Interviewer: Our target is a bacteriocin immunity protein from Enterococcus cecorum: MHVHEVKNYIHQLYNLLIKRKNESTAIYDITDCLFQVYQKVELVKNPEMMISALSNYIYVVSLNGRVQYSKEEANIISKIAQSGNAAGLNVKYRSDYTDKSQFYSFIERIPYREQKR

The starting binder is an antibody Fv: VH: DVQLQESGPSLVKPSQTLSLTCSVTGDSITSSRWSWIRKFPGNRLEYMGYVMSGGSTNYNPSLKSRISITRDTSKNQYYLDLNSVTTEDTATYYCANDYRDYWGQGTLVTVSA VL: DIVLTQSPATLSVTPGNSVSLSCRASQSVDDMLHWYQQKSHESPRLLIKFADELASGIPSRFSGSGSGTDFTLSINSVETEDFGMYFCQQIDFLSYTFGGGTKLEIK

Computed backbone of the complex, before any changes:
Amino acid sequence: MHVHEVKNYIHQLYNLLIKRKNESTAIYDITDCLFQVYQKVELVKNPEMMISALSNYIYVVSLNGRVQYSKEEANIISKIAQSGNAAGLNVKYRSDYTDKSQFYSFIERIPYREQKR
Amino acid sequence: DVQLQESGPSLVKPSQTLSLTCSVTGDSITSSRWSWIRKFPGNRLEYMGYVMSGGSTNYNPSLKSRISITRDTSKNQYYLDLNSVTTEDTATYYCANDYRDYWGQGTLVTVSA
Amino acid sequence: DIVLTQSPATLSVTPGNSVSLSCRASQSVDDMLHWYQQKSHESPRLLIKFADELASGIPSRFSGSGSGTDFTLSINSVETEDFGMYFCQQIDFLSYTFGGGTKLEIK
């Protein structure tokens, strides 16, 4: 996997998604995770596993949120997915690919939609 | 219509924490992205950071060690905390929504001994 | 950091004439650039989104152009209500920065 190439795809997708008006909560959740992975993918022991997890997250959250992507967005999402598959990871079925904790370290505060001060 | 209102102290001493509240009406803070921006004397604007619908934050790297943006979704409020302030943090502070087409009126905060 | 350089710093114009304001980025920001107006004692007002999209409620005498590193805000037939500060802002992915502003004043 070419880490800088996949970071460029993440950057492009993020910028496209933040242009959307009336964004669904799925889009906001996906852009959050794009940001986290972009910052971390060069720092983790297995970047390919992180990209595979990101791709699965995007797929499941988009499906649950009934997100309809443009041709350009869908193409970039496909490029990100191919980058994770090139790692040869054993992508196990997971019951909740929507768990954003997988993109945060143990000492980080995991953001959730409902918050108290 | 969406309305934003900043509140907090107008005077803060050096080394203290500057704390501001943005109260939002007309929209839920969980359905958009909300930011803090400040204007220094001399008309220089600085983007400070935002909190997203899902609760994550993105901060200006120059402030990352000192800034915290948090929220209380039950009160429809979000907050700025800026630690260890100096006189260089004297500015008018604005809260603003996604696309920055709704802004608060701004609140001047002076940092002075 | 992406630096935005606005020029000129001050622009004097007689109402009715047209002007162009420049914003240059230190590296490409594609079309991820906004323009704002700020009059004295007011909050900033969004004029142009994403380089060339007119914001809601903004008069059609305002227009934006450019991409990459070179951006222009144009005001056709300047009106007296247009005098004030104009800022560009890049909103490319990880850092957001403002230009230093251009003051538009009556000649």

How does it sit?

Designer: VL Phe93 rests against target His11, Tyr14, Phe35 and Tyr38, while VL Asp92 hydrogen-bonds to target His11 and Asn15. CDR-H2 covers target Tyr28 and Asp32, and the VH framework meets the target's tail around Arg113. Numbering is sequential along each chain, and binder residues carry VH or VL. All structures and binding effects here are computed, with no experimental test behind them.

Interviewer: What binding outcome is expected from VH R33F with VH G54E?

Designer: Much weaker binding is predicted. Originally, VH Arg33 grazes target Tyr14, Ile18 and Tyr28, and VH Gly54 bonds backbone to backbone with target Arg113. The candidate has no reliable pose, so neither swap can be singled out.

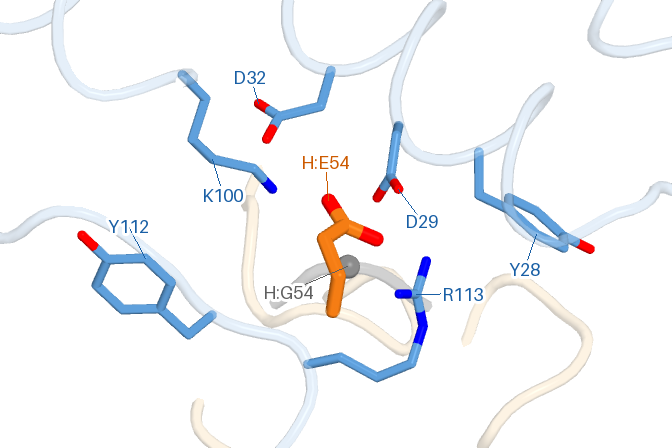
VH G54E overlaid on the earlier pose, with the old residue gray, the new orange, and target residues including Asp32 and Arg113 blue. Only one of the repeated predictions is pictured each time, with dashes for its possible hydrogen bonds; the text counts only contacts that most of the models share.

Interviewer: Do VH M52S, VH S53Q and VL D31E cost us any binding?

Designer: Yes, a large loss is predicted. VH Met52 lies against target Thr31 and Asp32, whereas the smaller serine only brushes Asp32. VH Gln53 still meets target Tyr28, and VL Glu31 keeps the salt bridge to target Lys19, but the pose moves, breaking hydrogen bonds from VH Tyr50 and VH Arg71.

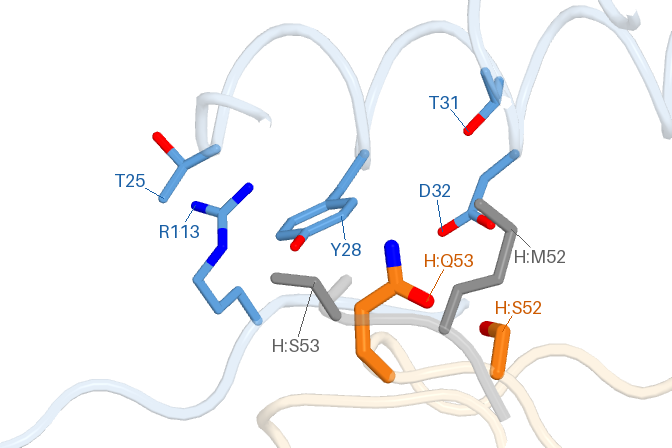
VH S53Q and M52S with target Tyr28, Thr31 and Asp32.

Interviewer: Are VH S32N, VH S56R and VL I91P deleterious?

Designer: Yes, severely, by prediction, and no dependable pose emerges. VH Ser32 and VL Ile91 make only glancing contacts, while VH Ser56 hydrogen-bonds to target Asp32. Arginine may be too long to replace that bond, or proline may distort CDR-L3.

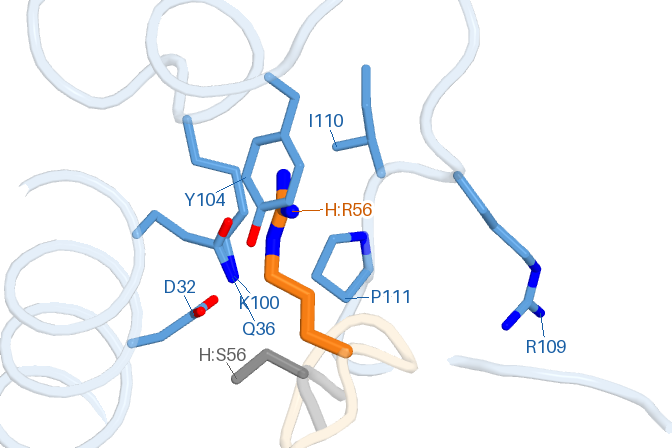
VH S56R overlaid on the earlier pose, with target Asp32, Gln36 and Lys100.

Interviewer: Do VL D92E and F93L undermine the reference, our best design so far?

Designer: Yes, predicted binding falls sharply, leaving the pose uncertain. Glutamate's extra carbon could misalign the bonds to target His11 and Asn15, and leucine lacks the flat ring that VL Phe93 presents to the target's aromatic cluster.

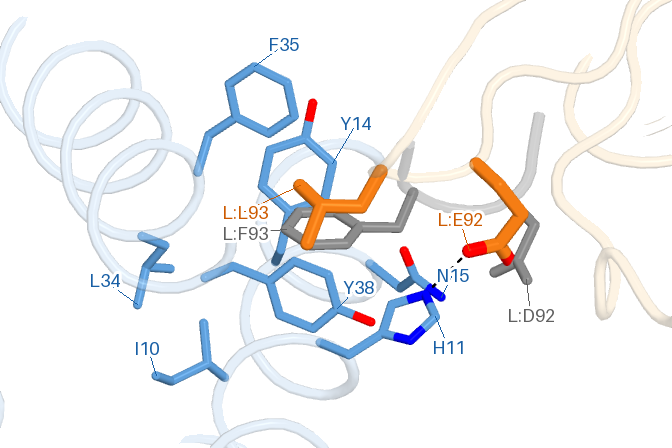
VL F93L and D92E with target His11, Tyr14, Asn15, Phe35 and Tyr38.

Interviewer: What do VH S32Y, S53D and S56V do to affinity?

Designer: They lower predicted affinity greatly. VH Tyr32 only skims target Tyr28, as serine does. VH Asp53 leaves that ring, and VH Val56, lacking a hydroxyl, trades the bond to target Asp32 for contact with target Pro111. The pose shifts, perhaps partly because aspartate is unwelcome near this acidic stretch.

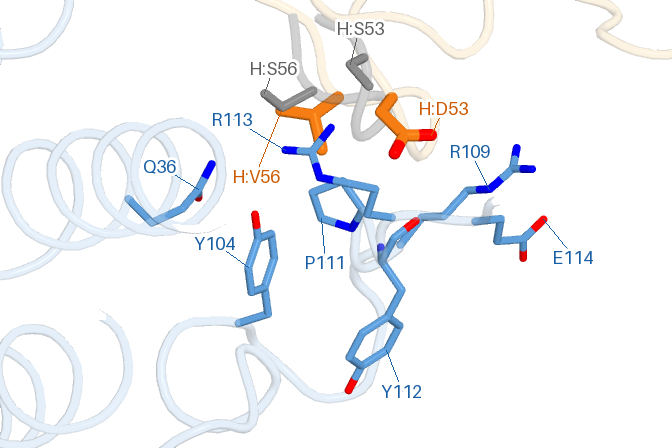
VH S56V and S53D, the old binder overlaid on the new pose, with target Pro111 and Arg113.

Interviewer: What should we expect from VH R33I, VL D92Y and VL L94Y?

Designer: Greatly diminished binding is expected, with no trustworthy pose. In the reference, VL Asp92 bonds to target His11 and Asn15, and VL Leu94 leans on target Phe35 and Tyr38. Two tyrosines might crowd that area, though losing VH Arg33 could also matter.

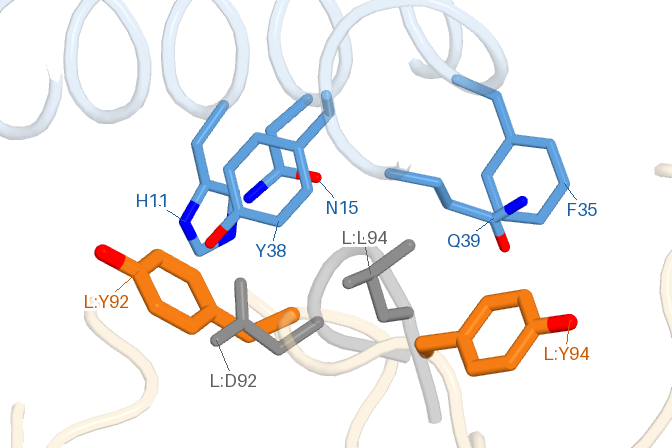
VL L94Y and D92Y overlaid on the earlier pose, with target His11, Asn15, Phe35 and Tyr38.

Interviewer: Is there a cost to VH Y99T with VL F50L?

Designer: Yes, modelled binding drops. VH Tyr99 hydrogen-bonds to the backbone of target Ile18 and Arg20, while the shorter threonine finds no lasting contact. VL Leu50 still touches target Lys19, and VH Thr73 loses its bond to target Glu114. Which change matters is unresolved.

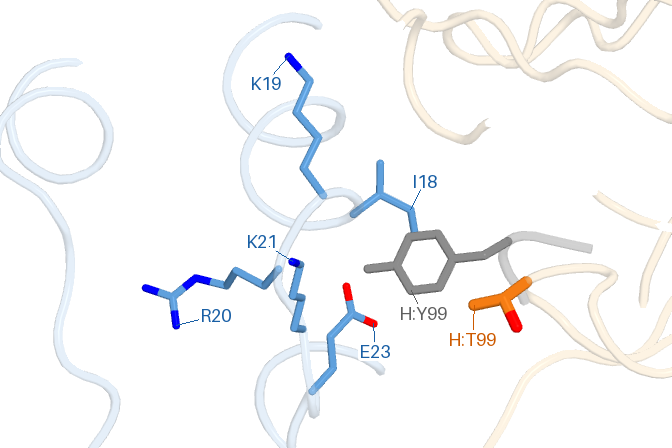
VH Y99T with target Ile18, Lys19 and Arg20.

Interviewer: Are VH G55R, S56D and N58D harmful to binding?

Designer: Yes, they are predicted to weaken it. VH Arg55 rests on target Pro111, which glycine only grazes, and VH Asp58 stays against target Phe35. But VH Asp56 loses serine's bond to target Asp32, plausibly through charge repulsion, and the shifted pose takes VH Ser53 off target Tyr28.

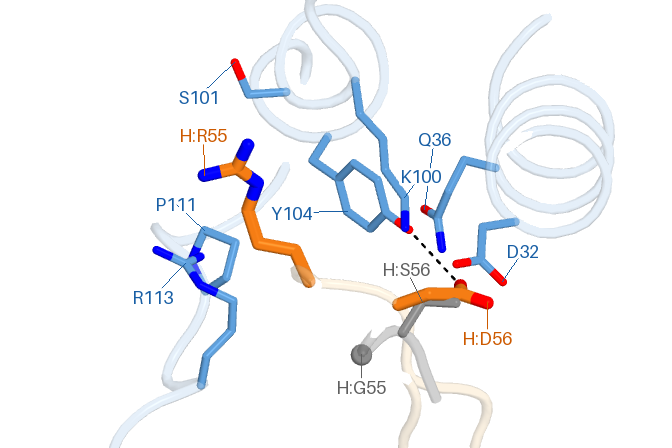
VH S56D and G55R with target Asp32 and Pro111.

Interviewer: Do VH T30Y, VH M52S and VL F93N undercut what the reference does well?

Designer: Yes, heavily, in the prediction. The swaps replace VH Thr30 against target Arg113, VH Met52 against target Thr31 and Asp32, and VL Phe93 in the aromatic cluster. Lost hydrophobic packing is a plausible cause, but there is no credible pose to inspect.

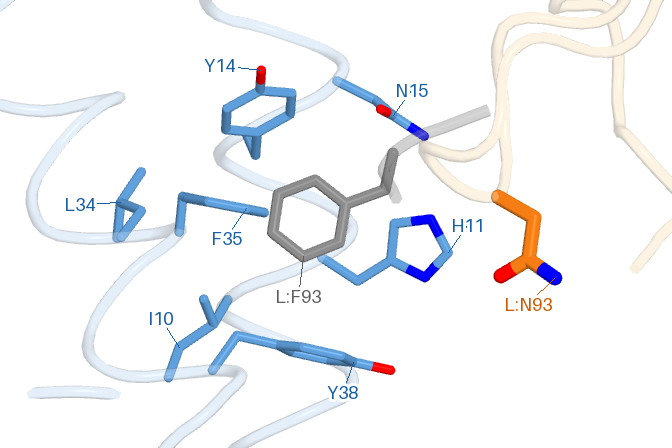
VL F93N overlaid on the earlier pose, with target His11, Tyr14, Phe35 and Tyr38.

Interviewer: How does affinity respond to VH Y50V, G54L and D98E?

Designer: It is predicted to rise. VH Leu54 gives up glycine's bond to target Arg113 and settles against target Asp29, Asp32 and Lys100, its backbone bonding to the latter two. VH Ser32 now presses on target Tyr28, VH Ser53 bonds to that residue's backbone, and VH Arg33 bonds to target Thr31. These gains seem to outweigh VH Val50 losing the bond to target Tyr14, and VH Glu98 sitting near the like-charged target Glu23. No swap earns sole credit, and all three enter the new reference.

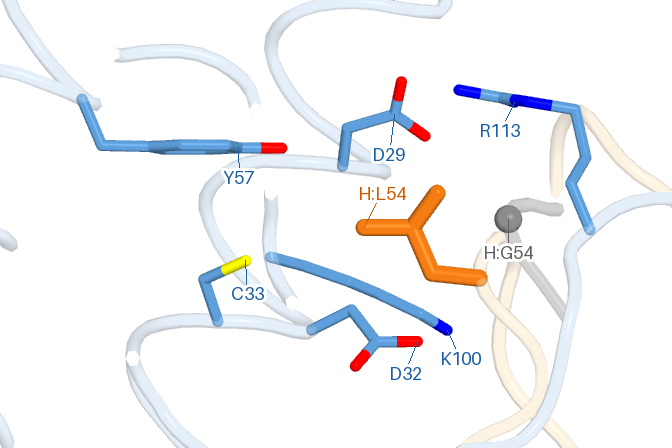
VH G54L with target Asp29, Asp32 and Lys100.

Interviewer: What is the likely outcome of VH R33I, M52F and L54N?

Designer: Far weaker binding is predicted, without a settled pose. In the reference, VH Arg33 now forms a salt bridge with target Glu23 as well as bonding to target Thr31, and isoleucine's side chain can do neither. The other swaps may disturb how VH Met52 and VH Leu54 fit around target Asp32.

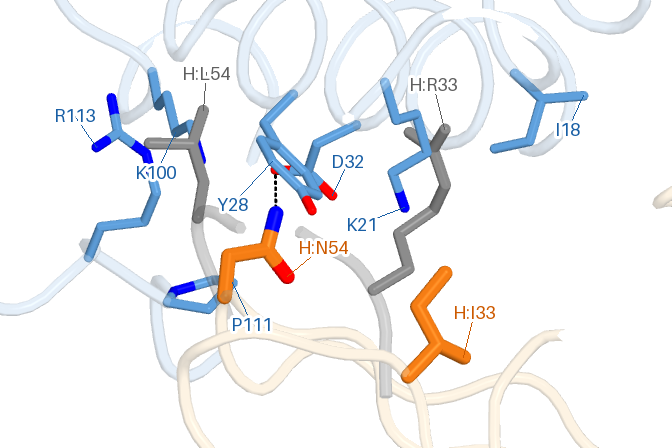
VH L54N and R33I with target Tyr28, Asp32 and Lys100.

Interviewer: Do we give up any binding with VH Y99N and VL D31S?

Designer: No, predicted binding improves, and both swaps join the reference. VH Asn99 loses tyrosine's bonds to the target backbone, and VL Ser31 holds target Lys19 by a hydrogen bond instead of a salt bridge. VH Ser56 gains contact with target Gln36, while contacts with target Arg113 and a bond to target Lys100 disappear. Those changes don't readily explain the gain.

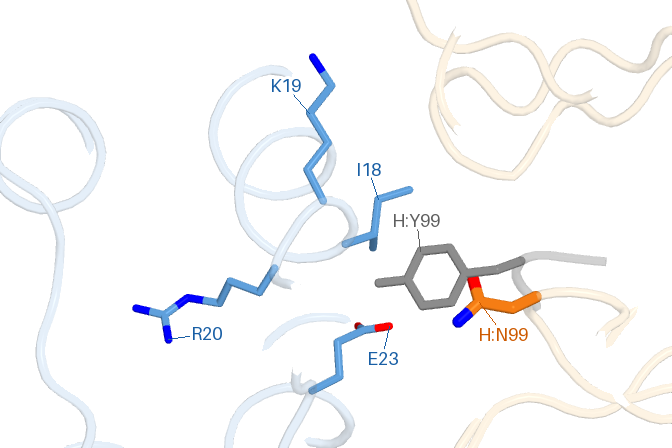
VH Y99N with target Ile18, Lys19 and Arg20.

Interviewer: Is VL D92W with VL L94P deleterious?

Designer: Yes, strongly so in the prediction, and the candidate cannot be placed with confidence. Bulky tryptophan is unlikely to reproduce aspartate's bonds to target His11 and Asn15. Proline replaces the leucine against target Phe35 and may also bend the loop.

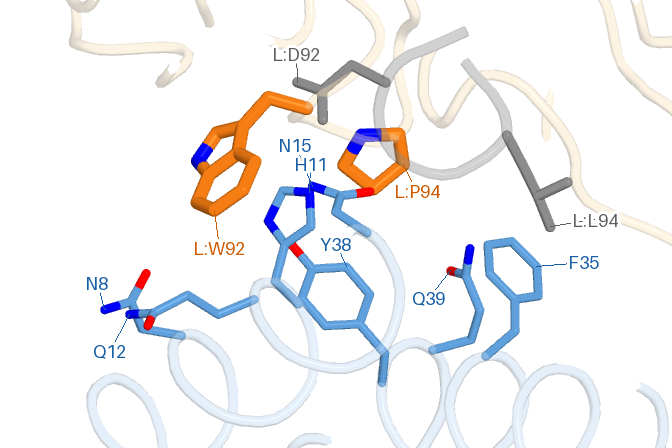
VL D92W and L94P with target His11, Asn15 and Phe35.

Interviewer: Do VH S56G, VH T57Q and VL I91N undermine the reference?

Designer: Yes, computed binding is far poorer, with no clear pose. VH Thr57 and VL Ile91 hardly reach the target, whereas VH Ser56 bonds to target Asp32 and touches target Gln36. Losing its hydroxyl is a reasonable suspect, though the other swaps could alter loop shape.

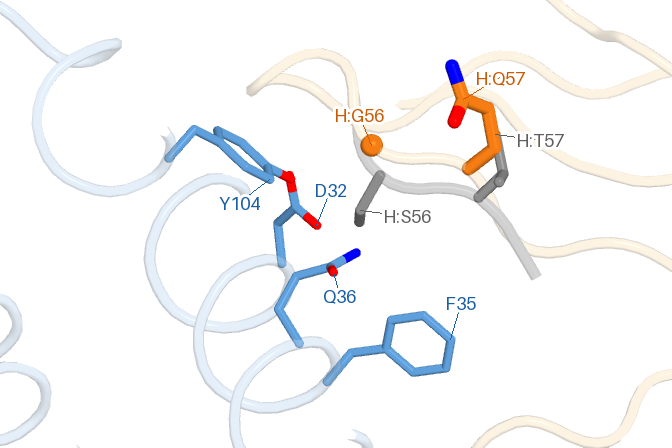
VH S56G and T57Q with target Asp32, Phe35 and Gln36.

Interviewer: What happens to affinity with VH L54Y and VL I91V?

Designer: It is predicted to fall steeply. VH Tyr54 spreads over target Tyr28, Asp32, Pro111 and Arg113, but lacks leucine's contact with target Asp29 and its backbone bond to target Asp32. VH Arg33 loses its salt bridge, and VH Ser32 and VH Ser53 lose interactions with target Tyr28. The larger ring may displace its neighbours, although VL Val91, which makes no stable contact, could contribute.

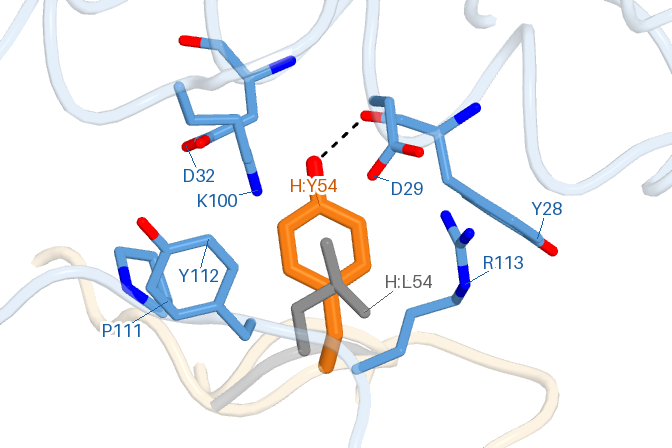
VH L54Y, the old binder overlaid on the new pose, with target Tyr28, Asp32, Pro111 and Arg113.

Interviewer: Which design comes out best overall?

Designer: The one carrying VH Y50V, G54L, D98E and Y99N with VL D31S. It has a confidently modelled interface and is predicted to bind far better than the start: VH: DVQLQESGPSLVKPSQTLSLTCSVTGDSITSSRWSWIRKFPGNRLEYMGVVMSLGSTNYNPSLKSRISITRDTSKNQYYLDLNSVTTEDTATYYCANENRDYWGQGTLVTVSA VL: DIVLTQSPATLSVTPGNSVSLSCRASQSVDSMLHWYQQKSHESPRLLIKFADELASGIPSRFSGSGSGTDFTLSINSVETEDFGMYFCQQIDFLSYTFGGGTKLEIK

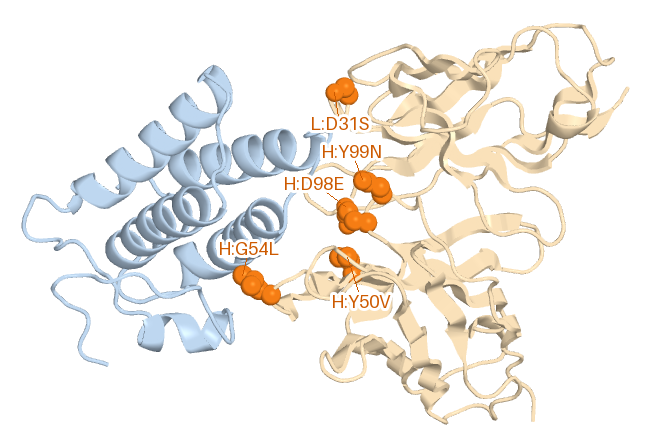
The final complex, with the target pale blue, the binder pale orange, and side chains that differ from the start as orange spheres.

Interviewer: So what does this target want from a binder?

Designer: The predictions favor gripping its helices over its tail. On CDR-L3, that means aromatic VL Phe93 against target His11, Tyr14, Phe35 and Tyr38, short, acidic VL Asp92 for target His11 and Asn15, and aliphatic VL Leu94 on target Phe35. Hydrophobic VL Met32 and VL Phe50 cover target Ile18 and Lys19, with polar VL Ser31 bonding to that lysine.

Around target Tyr28, Asp29 and Asp32, they favor nonaromatic hydrophobes at VH Met52 and VH Leu54, and small hydrogen-bond donors at VH Ser53 and VH Ser56. Long, positive VH Arg33 reaches target Glu23 and Thr31.

They disfavor adding acids to CDR-H2, losing the VH Ser56 hydroxyl, and putting proline or extra bulk in CDR-L3. Because every candidate combines swaps, each single-position preference remains an inference.